Mutating a minibinder against a DUF1330 protein

The target is a DUF1330 domain-containing protein from Pseudomonadota, possibly one domain of it: MKGYWIILGSAVTDTEAQQEYGRLWGPIAEQYGAKLKVLDPAALVESHTSTRALAVEFDSYAQAKACYADPAYAEAKAMALRAYRREVLIIEGDLG

The starting binder has 77 residues: SHKAAVANLKRRGKALVRLAERLKRLGNPKAEGFILYVKFLLRALEDAVARGDRNDDEFEMFISQAEQSLAKEEAKQ

The predicted pose of the binder on its target:
Amino acid sequence: MKGYWIILGSAVTDTEAQQEYGRLWGPIAEQYGAKLKVLDPAALVESHTSTRALAVEFDSYAQAKACYADPAYAEAKAMALRAYRREVLIIEGDLG
Amino acid sequence: SHKAAVANLKRRGKALVRLAERLKRLGNPKAEGFILYVKFLLRALEDAVARGDRNDDEFEMFISQAEQSLAKEEAKQ
Repeated sequence: MKGYWIILGSAVTDTEAQQEYGRLWGPIAEQYGAKLKVLDPAALVESHTSTRALAVEFDSYAQAKACYADPAYAEAKAMALRAYRREVLIIEGDLG
Repeated sequence: SHKAAVANLKRRGKALVRLAERLKRLGNPKAEGFILYVKFLLRALEDAVARGDRNDDEFEMFISQAEQSLAKEEAKQ
């Protein structure tokens, strides 16, 4: 069963923070085997605050949770939160 | 066209990996993070193409931002 971060976000308003996020994220993504799954643009049907939707796929739900909780991700998370407004859910792939 | 946009993004991403690898050889401490990030983006782009997904604008944003970052780092050399 795969694990996912579902990320809903605004447009980027701090490009330097987003750039730094990428630099910090690269090694973390490699460590956890994370894959970006870009959602169908039509999947974001309505939102008051978000204009973008992304999915990050992990080999398991446990890996998705472990990555988010890793202290290395805390620094990257701080950059993402400077770069844009986002909401993040962590889910397992089979919702039954 | 979508095919032309994908080819363009792949070409730019590969060039960014080569630039970041050169910066790593020159001792730039940020280079390895950028190498891994651009490779992550290239894998994501290839996966999206294989699935038939179309989100060229999101990939354009990611690649363009990586280009800006690496241009700044190159200017420091």

The binder's second and third helices lie across a target helix, roughly Gln19 to Glu30, and strands bearing target Leu36, Lys37, Val38, Arg52 and Leu54. All structures and binding effects here are computed estimates that experiments would have to confirm. Each round mutates the best design so far, called the parent. Mutations are always in the binder.

Round 1 tests Leu36Ser in helix 2, with no predicted change in affinity. Leucine rests against target Gly26, Pro27 and Glu30. Serine keeps the first two contacts and hydrogen-bonds to the glutamate, perhaps offsetting the loss of binder Arg43's salt bridge to it. The parent stays.

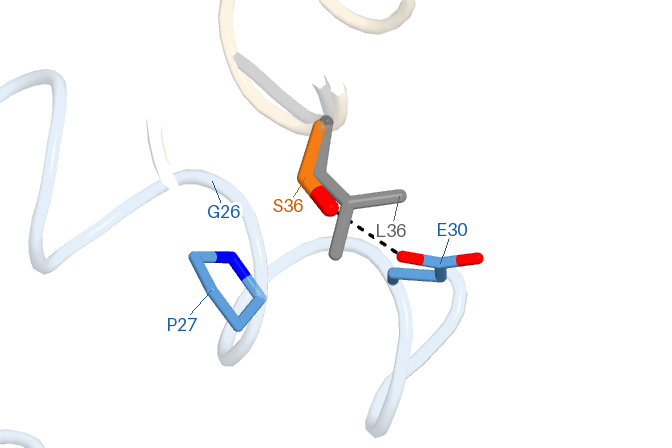
Leu36Ser, with the old side chain gray, the new one orange, and target Gly26, Pro27 and Glu30 blue. These views use one predicted model apiece and draw its polar contacts as dashes; the discussion ignores those that don't recur across predictions.

Round 2 combines Tyr37Glu, Gln65Phe and Ser69Gln, and is predicted to be highly unfavorable for binding. No reliable bound arrangement emerges, and the set is dropped. Putting a charge where a ring lay against target Gly22 and Trp25 is a plausible cause, though the two helix 3 mutations near target Gln19 may contribute.

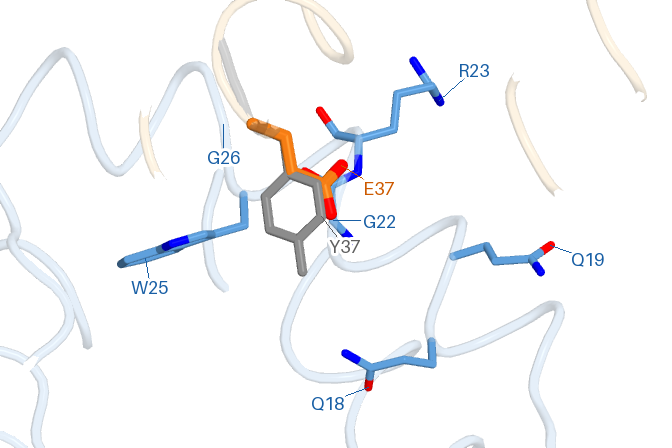
Tyr37Glu laid onto the parent's pose, near target Gly22 and Trp25.

In round 3, with Ala44Ile, Asp53Met and Ser69Met, modelled association is strongly disfavored relative to the parent, which stays. The variant cannot be placed with confidence. Larger side chains might crowd target Leu36 and Gln19, where the alanine and serine sat; the loop aspartate only grazed target Val38.

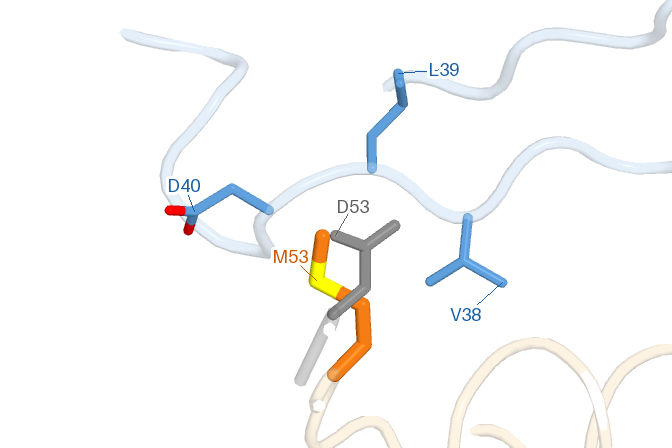
Asp53Met near target Val38, Leu39 and Asp40.

Round 4, Lys30Ile in helix 2, leaves computed affinity about the same. Both side chains lean on target Arg23, suggesting that a hydrocarbon chain suffices there. Binder Met61 and Gln65 gain contacts without evident benefit, and the mutation is not kept.

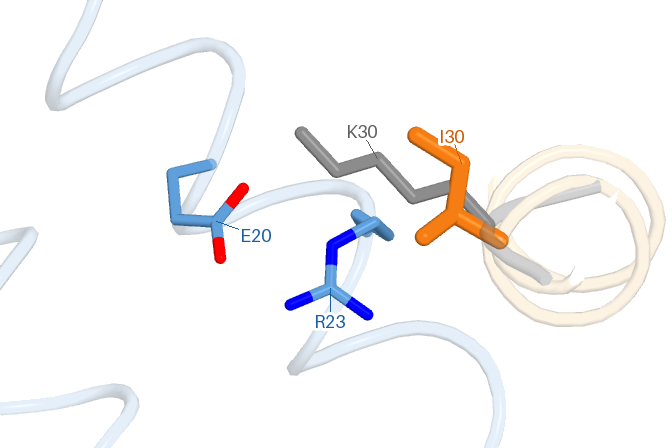
Lys30Ile beside target Glu20 and Arg23.

Round 5 pairs Tyr37Ser with Ala44Val, which is expected to hurt binding badly. No convincing complex is found, and the parent stands. Serine removes the ring from target Gly22 and Trp25, while valine adds bulk against target Leu36; either could be responsible.

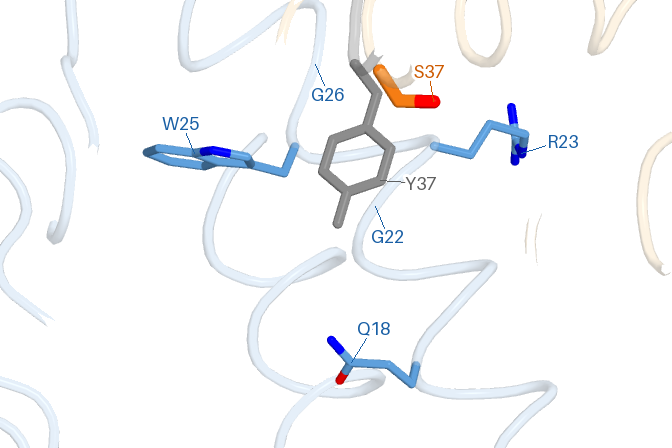
Tyr37Ser beside target Gly22 and Trp25.

In round 6, Glu21Lys with Tyr37Phe puts predicted association on par with the parent. Position 21, in helix 1, has no lasting target contact. Phenylalanine still covers target Gly22 and Trp25, so the ring probably matters more than the hydroxyl. Neither mutation is kept.

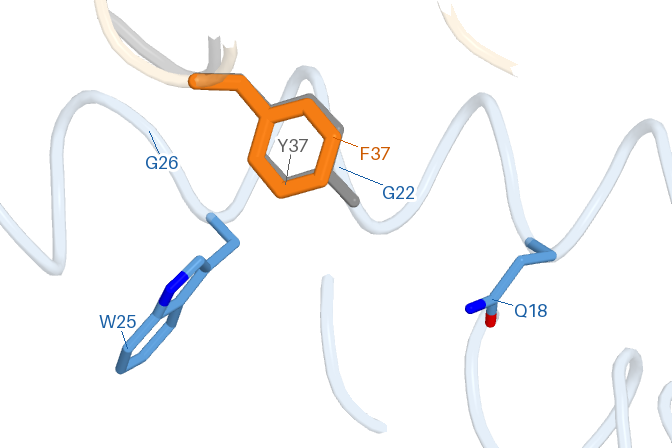
Tyr37Phe beside target Gly22 and Trp25.

Round 7 brings Phe40Asp and Met61Asp, and a large predicted loss in affinity. Binder Phe40 nestles among target Trp25, Ala29, Lys35 and Leu36, a largely nonpolar surface that likely suits a short carboxylate poorly. Aspartate hardly reaches it, and position 61 loses its faint contacts. The binder shifts, breaking salt bridges to target Glu30 and Arg52. The parent stays.

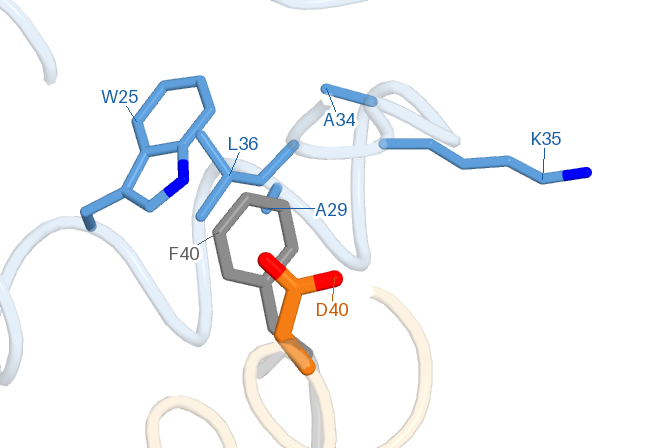
Phe40Asp among target Trp25, Ala29, Lys35 and Leu36.

Round 8, Leu36Thr with Asn55Ile, is computed to be unfavorable for binding and is dropped. Threonine loses target Glu30, as does binder Arg43, and the loop isoleucine leaves target Val38 and Pro41. Since serine was tolerated at position 36, the loop mutation may be the costlier one.

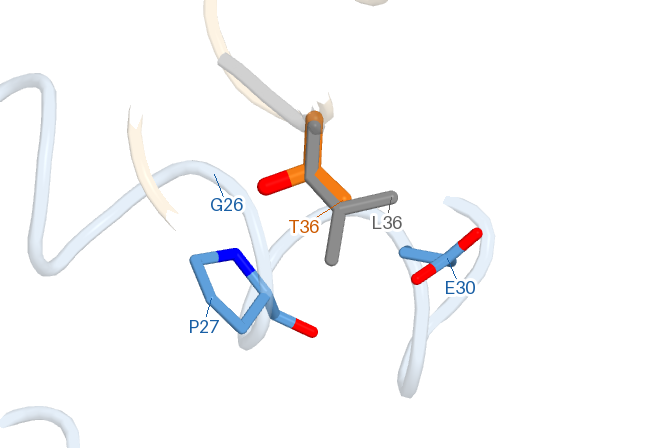
Leu36Thr beside target Gly26, Pro27 and Glu30.

In round 9, the binder carrying Leu36Tyr and Asn55Trp is predicted to associate about as well as the parent. Tyrosine keeps leucine's contacts, and tryptophan spreads along target Val38 to Pro41. A salt bridge forms to target Glu20, but the bridge to target Arg52 and a hydrogen bond to target Gln19 disappear. Gains and losses may cancel, and the parent remains.

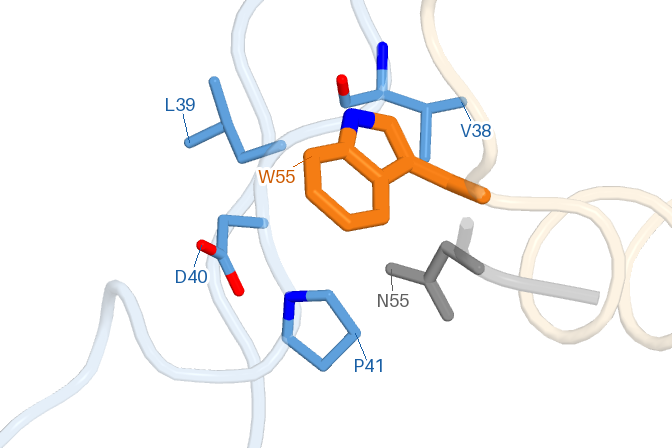
Asn55Trp along target Val38, Leu39, Asp40 and Pro41.

Round 10 tests Phe34Val, Phe59Arg and Met61Val, and computed affinity falls steeply. Binder Val34 still meets target Arg23, and Met61 had little contact to lose. Suspicion therefore falls on position 59 in helix 3, where arginine gives up phenylalanine's hydrophobic contact with target Val38. All three are discarded.

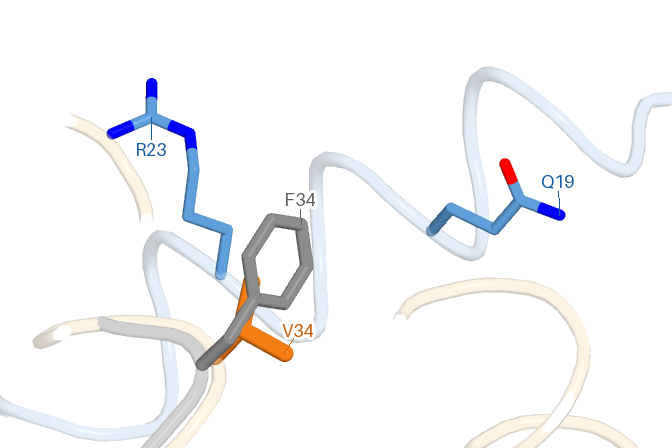
Phe34Val beside target Gln19 and Arg23.

Round 11, with Phe40Trp, Phe62Tyr and Ser69Asp, is unfavorable for modelled binding. Tryptophan keeps most of phenylalanine's neighbors and hydrogen-bonds to the backbone of target Ala34. Tyrosine loosens the contact with target Leu36 and Leu54, while aspartate stays against target Gln19. The cost cannot be assigned to one mutation, and the parent stays.

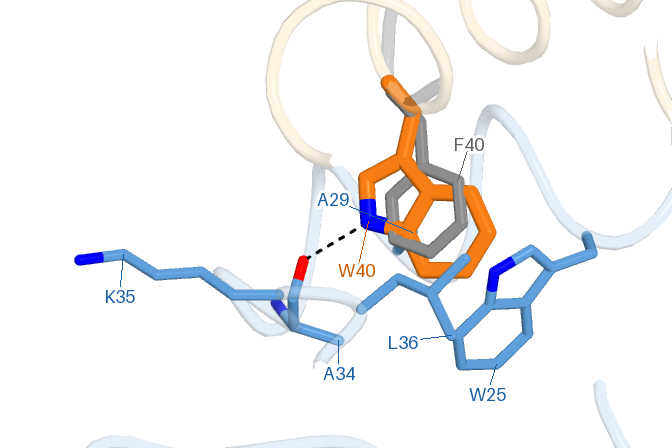
Phe40Trp among target Trp25, Ala29, Ala34 and Leu36.

In round 12, with Arg54Trp and Phe62Leu, predicted association is favored over the parent, and both carry forward. The direct contacts do not explain this: the loop tryptophan only brushes target Asp40 and Pro41, and leucine touches less than phenylalanine did. The benefit may be indirect, as binder Arg51 gains a hydrogen bond to the backbone of target Val38 and binder Met61 settles on target Val12.

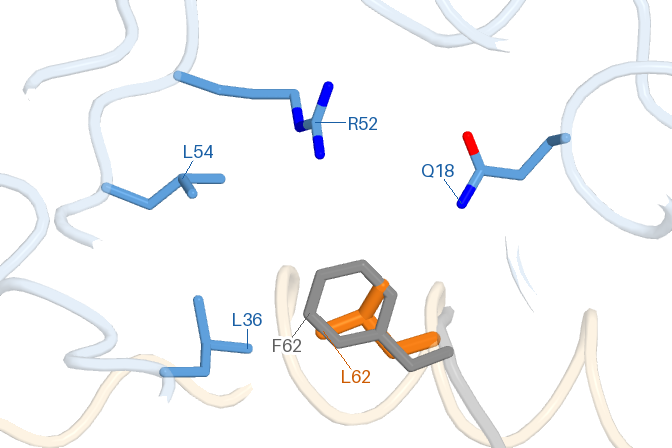
Phe62Leu near target Gln18, Leu36, Arg52 and Leu54.

Round 13 tries Phe40Val, Arg51Tyr and Asp53Phe, giving a large computed loss in affinity. Valine seems too small to fill the space by target Trp25, Ala29 and Leu36. Tyrosine forfeits the hydrogen bond to target Val38, and the new phenylalanine makes only glancing contact. The parent stands.

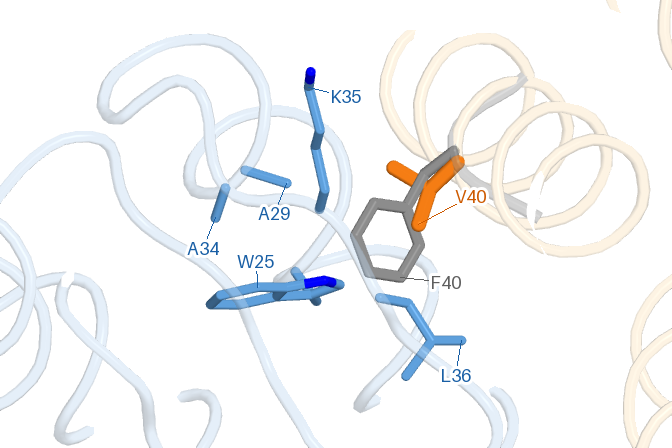
Phe40Val among target Trp25, Ala29 and Leu36.

Round 14, Arg43Lys in helix 2, is predicted to be neutral for binding and is not kept. Lysine scarcely reaches target Glu30, so arginine's salt bridge there appears to contribute little.

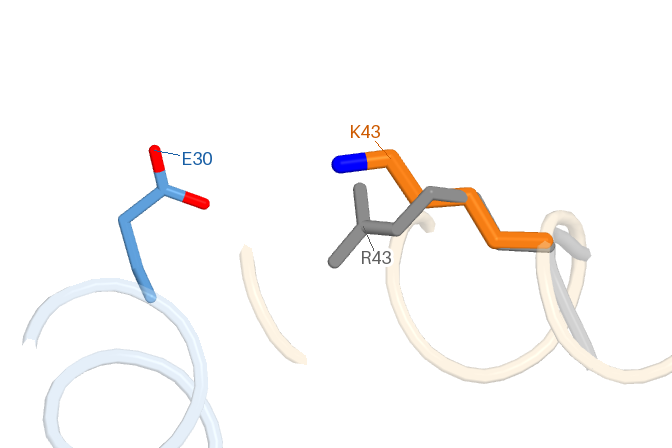
Arg43Lys beside target Glu30.

In round 15, Ser69Ala improves modelled association over the parent and carries forward. Both residues sit against target Gln19, so the contacts offer no explanation. Alanine favors helices and may steady helix 3 without adding bulk.

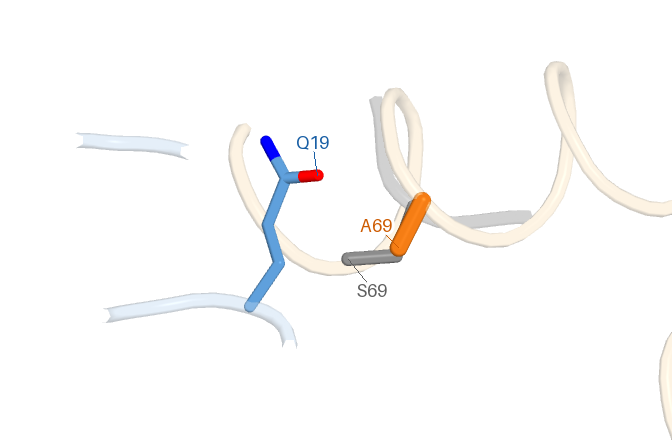
Ser69Ala beside target Gln19.

Round 16 combines Phe34Tyr, Asp53Leu and Asp56Leu, for a predicted gain in affinity. Binder Asp53 sat close to the like charge of target Asp40, whereas leucine lies against that residue and target Val38, plausibly replacing repulsion with packing. Tyrosine keeps the contact with target Arg23, and loop position 56 has no steady partner before or after. No mutation is isolated, and all three join the parent.

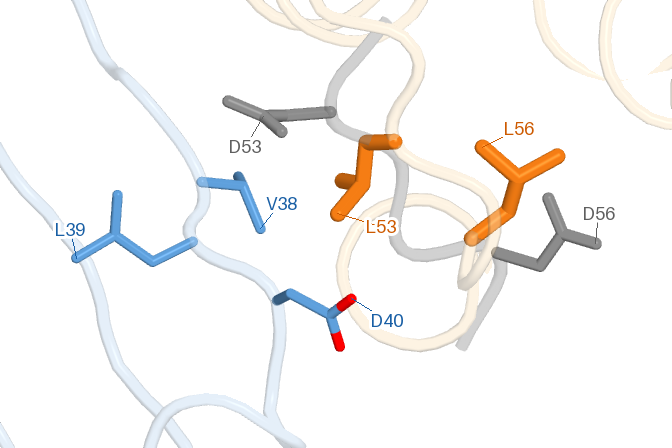
Asp53Leu and Asp56Leu with target Val38, Leu39 and Asp40.

Round 17, with Tyr37Ser, Asp47Tyr and Leu53Val, is computed to be very unfavorable for binding. Serine hydrogen-bonds to the backbone of target Gly22 but loses target Trp25. The new tyrosine trades a salt bridge with target Lys37 for packing, and valine loses leucine's contacts. Each could contribute, and none is kept.

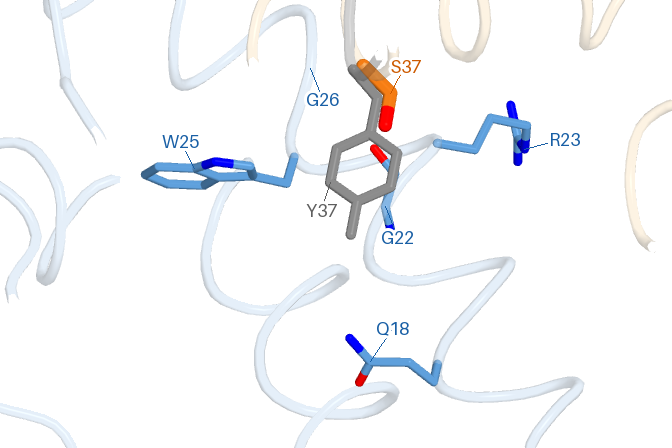
Tyr37Ser near target Gly22, Arg23 and Trp25.

In round 18, with Asp47Trp and Leu62Ser, predicted association falls far below that of the parent, which stays. Tryptophan lies on target Lys37 and Val38 but cannot form aspartate's salt bridge, and binder Arg51 loses its hydrogen bond. Binder Leu62 hardly touched the target, so any cost from serine may come through the binder's own packing.

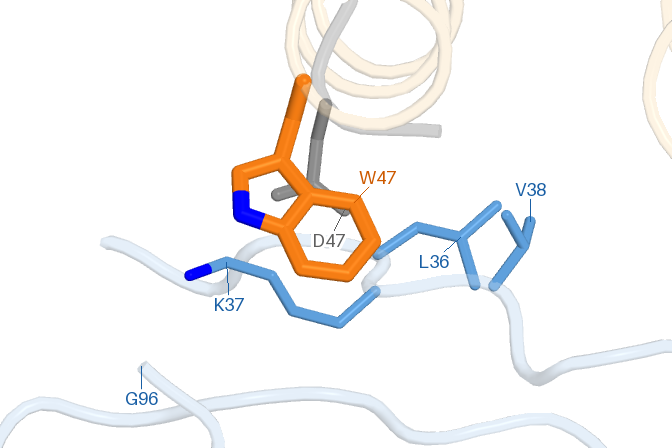
Asp47Trp beside target Leu36, Lys37 and Val38.

The best design overall comes from round 16 and is predicted to bind far better than the start, with a confidently modelled interface. It carries Phe34Tyr, Asp53Leu, Arg54Trp, Asp56Leu, Phe62Leu and Ser69Ala: SHKAAVANLKRRGKALVRLAERLKRLGNPKAEGYILYVKFLLRALEDAVARGLWNLDEFEMLISQAEQALAKEEAKQ

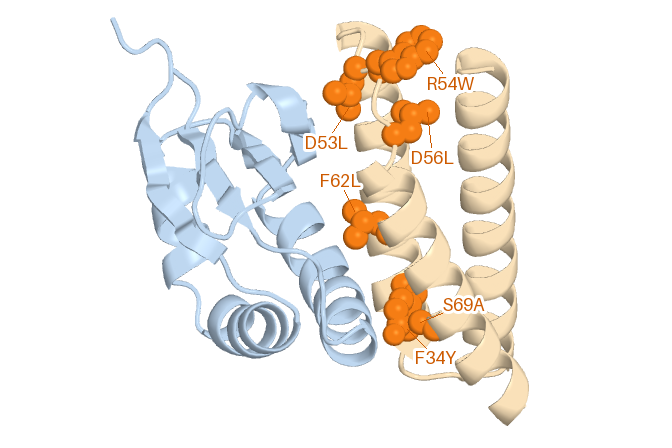
The final complex, with the target pale blue, the binder pale orange and side chains that differ from the start as orange spheres.

Against this target, the predictions favor two aromatic anchors on helix 2: tyrosine or phenylalanine at 37, over target Gly22 and Trp25, and phenylalanine at 40, between target Trp25 and Leu36. Around target Val38 they favor binder Phe59 and Leu53 for hydrophobic contact and Arg51 for a hydrogen bond, with binder Asp47 pairing with target Lys37. Alanine suits position 69, and binder Trp54 and Leu62 are favored as a pair. Binder positions 30, 36 and 43 tolerate some change.

The predictions argue against shrinking or charging either anchor, putting arginine at 59, replacing Asp47 with an aromatic residue, or adding bulk at 44 or 69. Most of this advice rests on mutations made together, so it remains inference; only Ser69Ala shows a predicted gain by itself.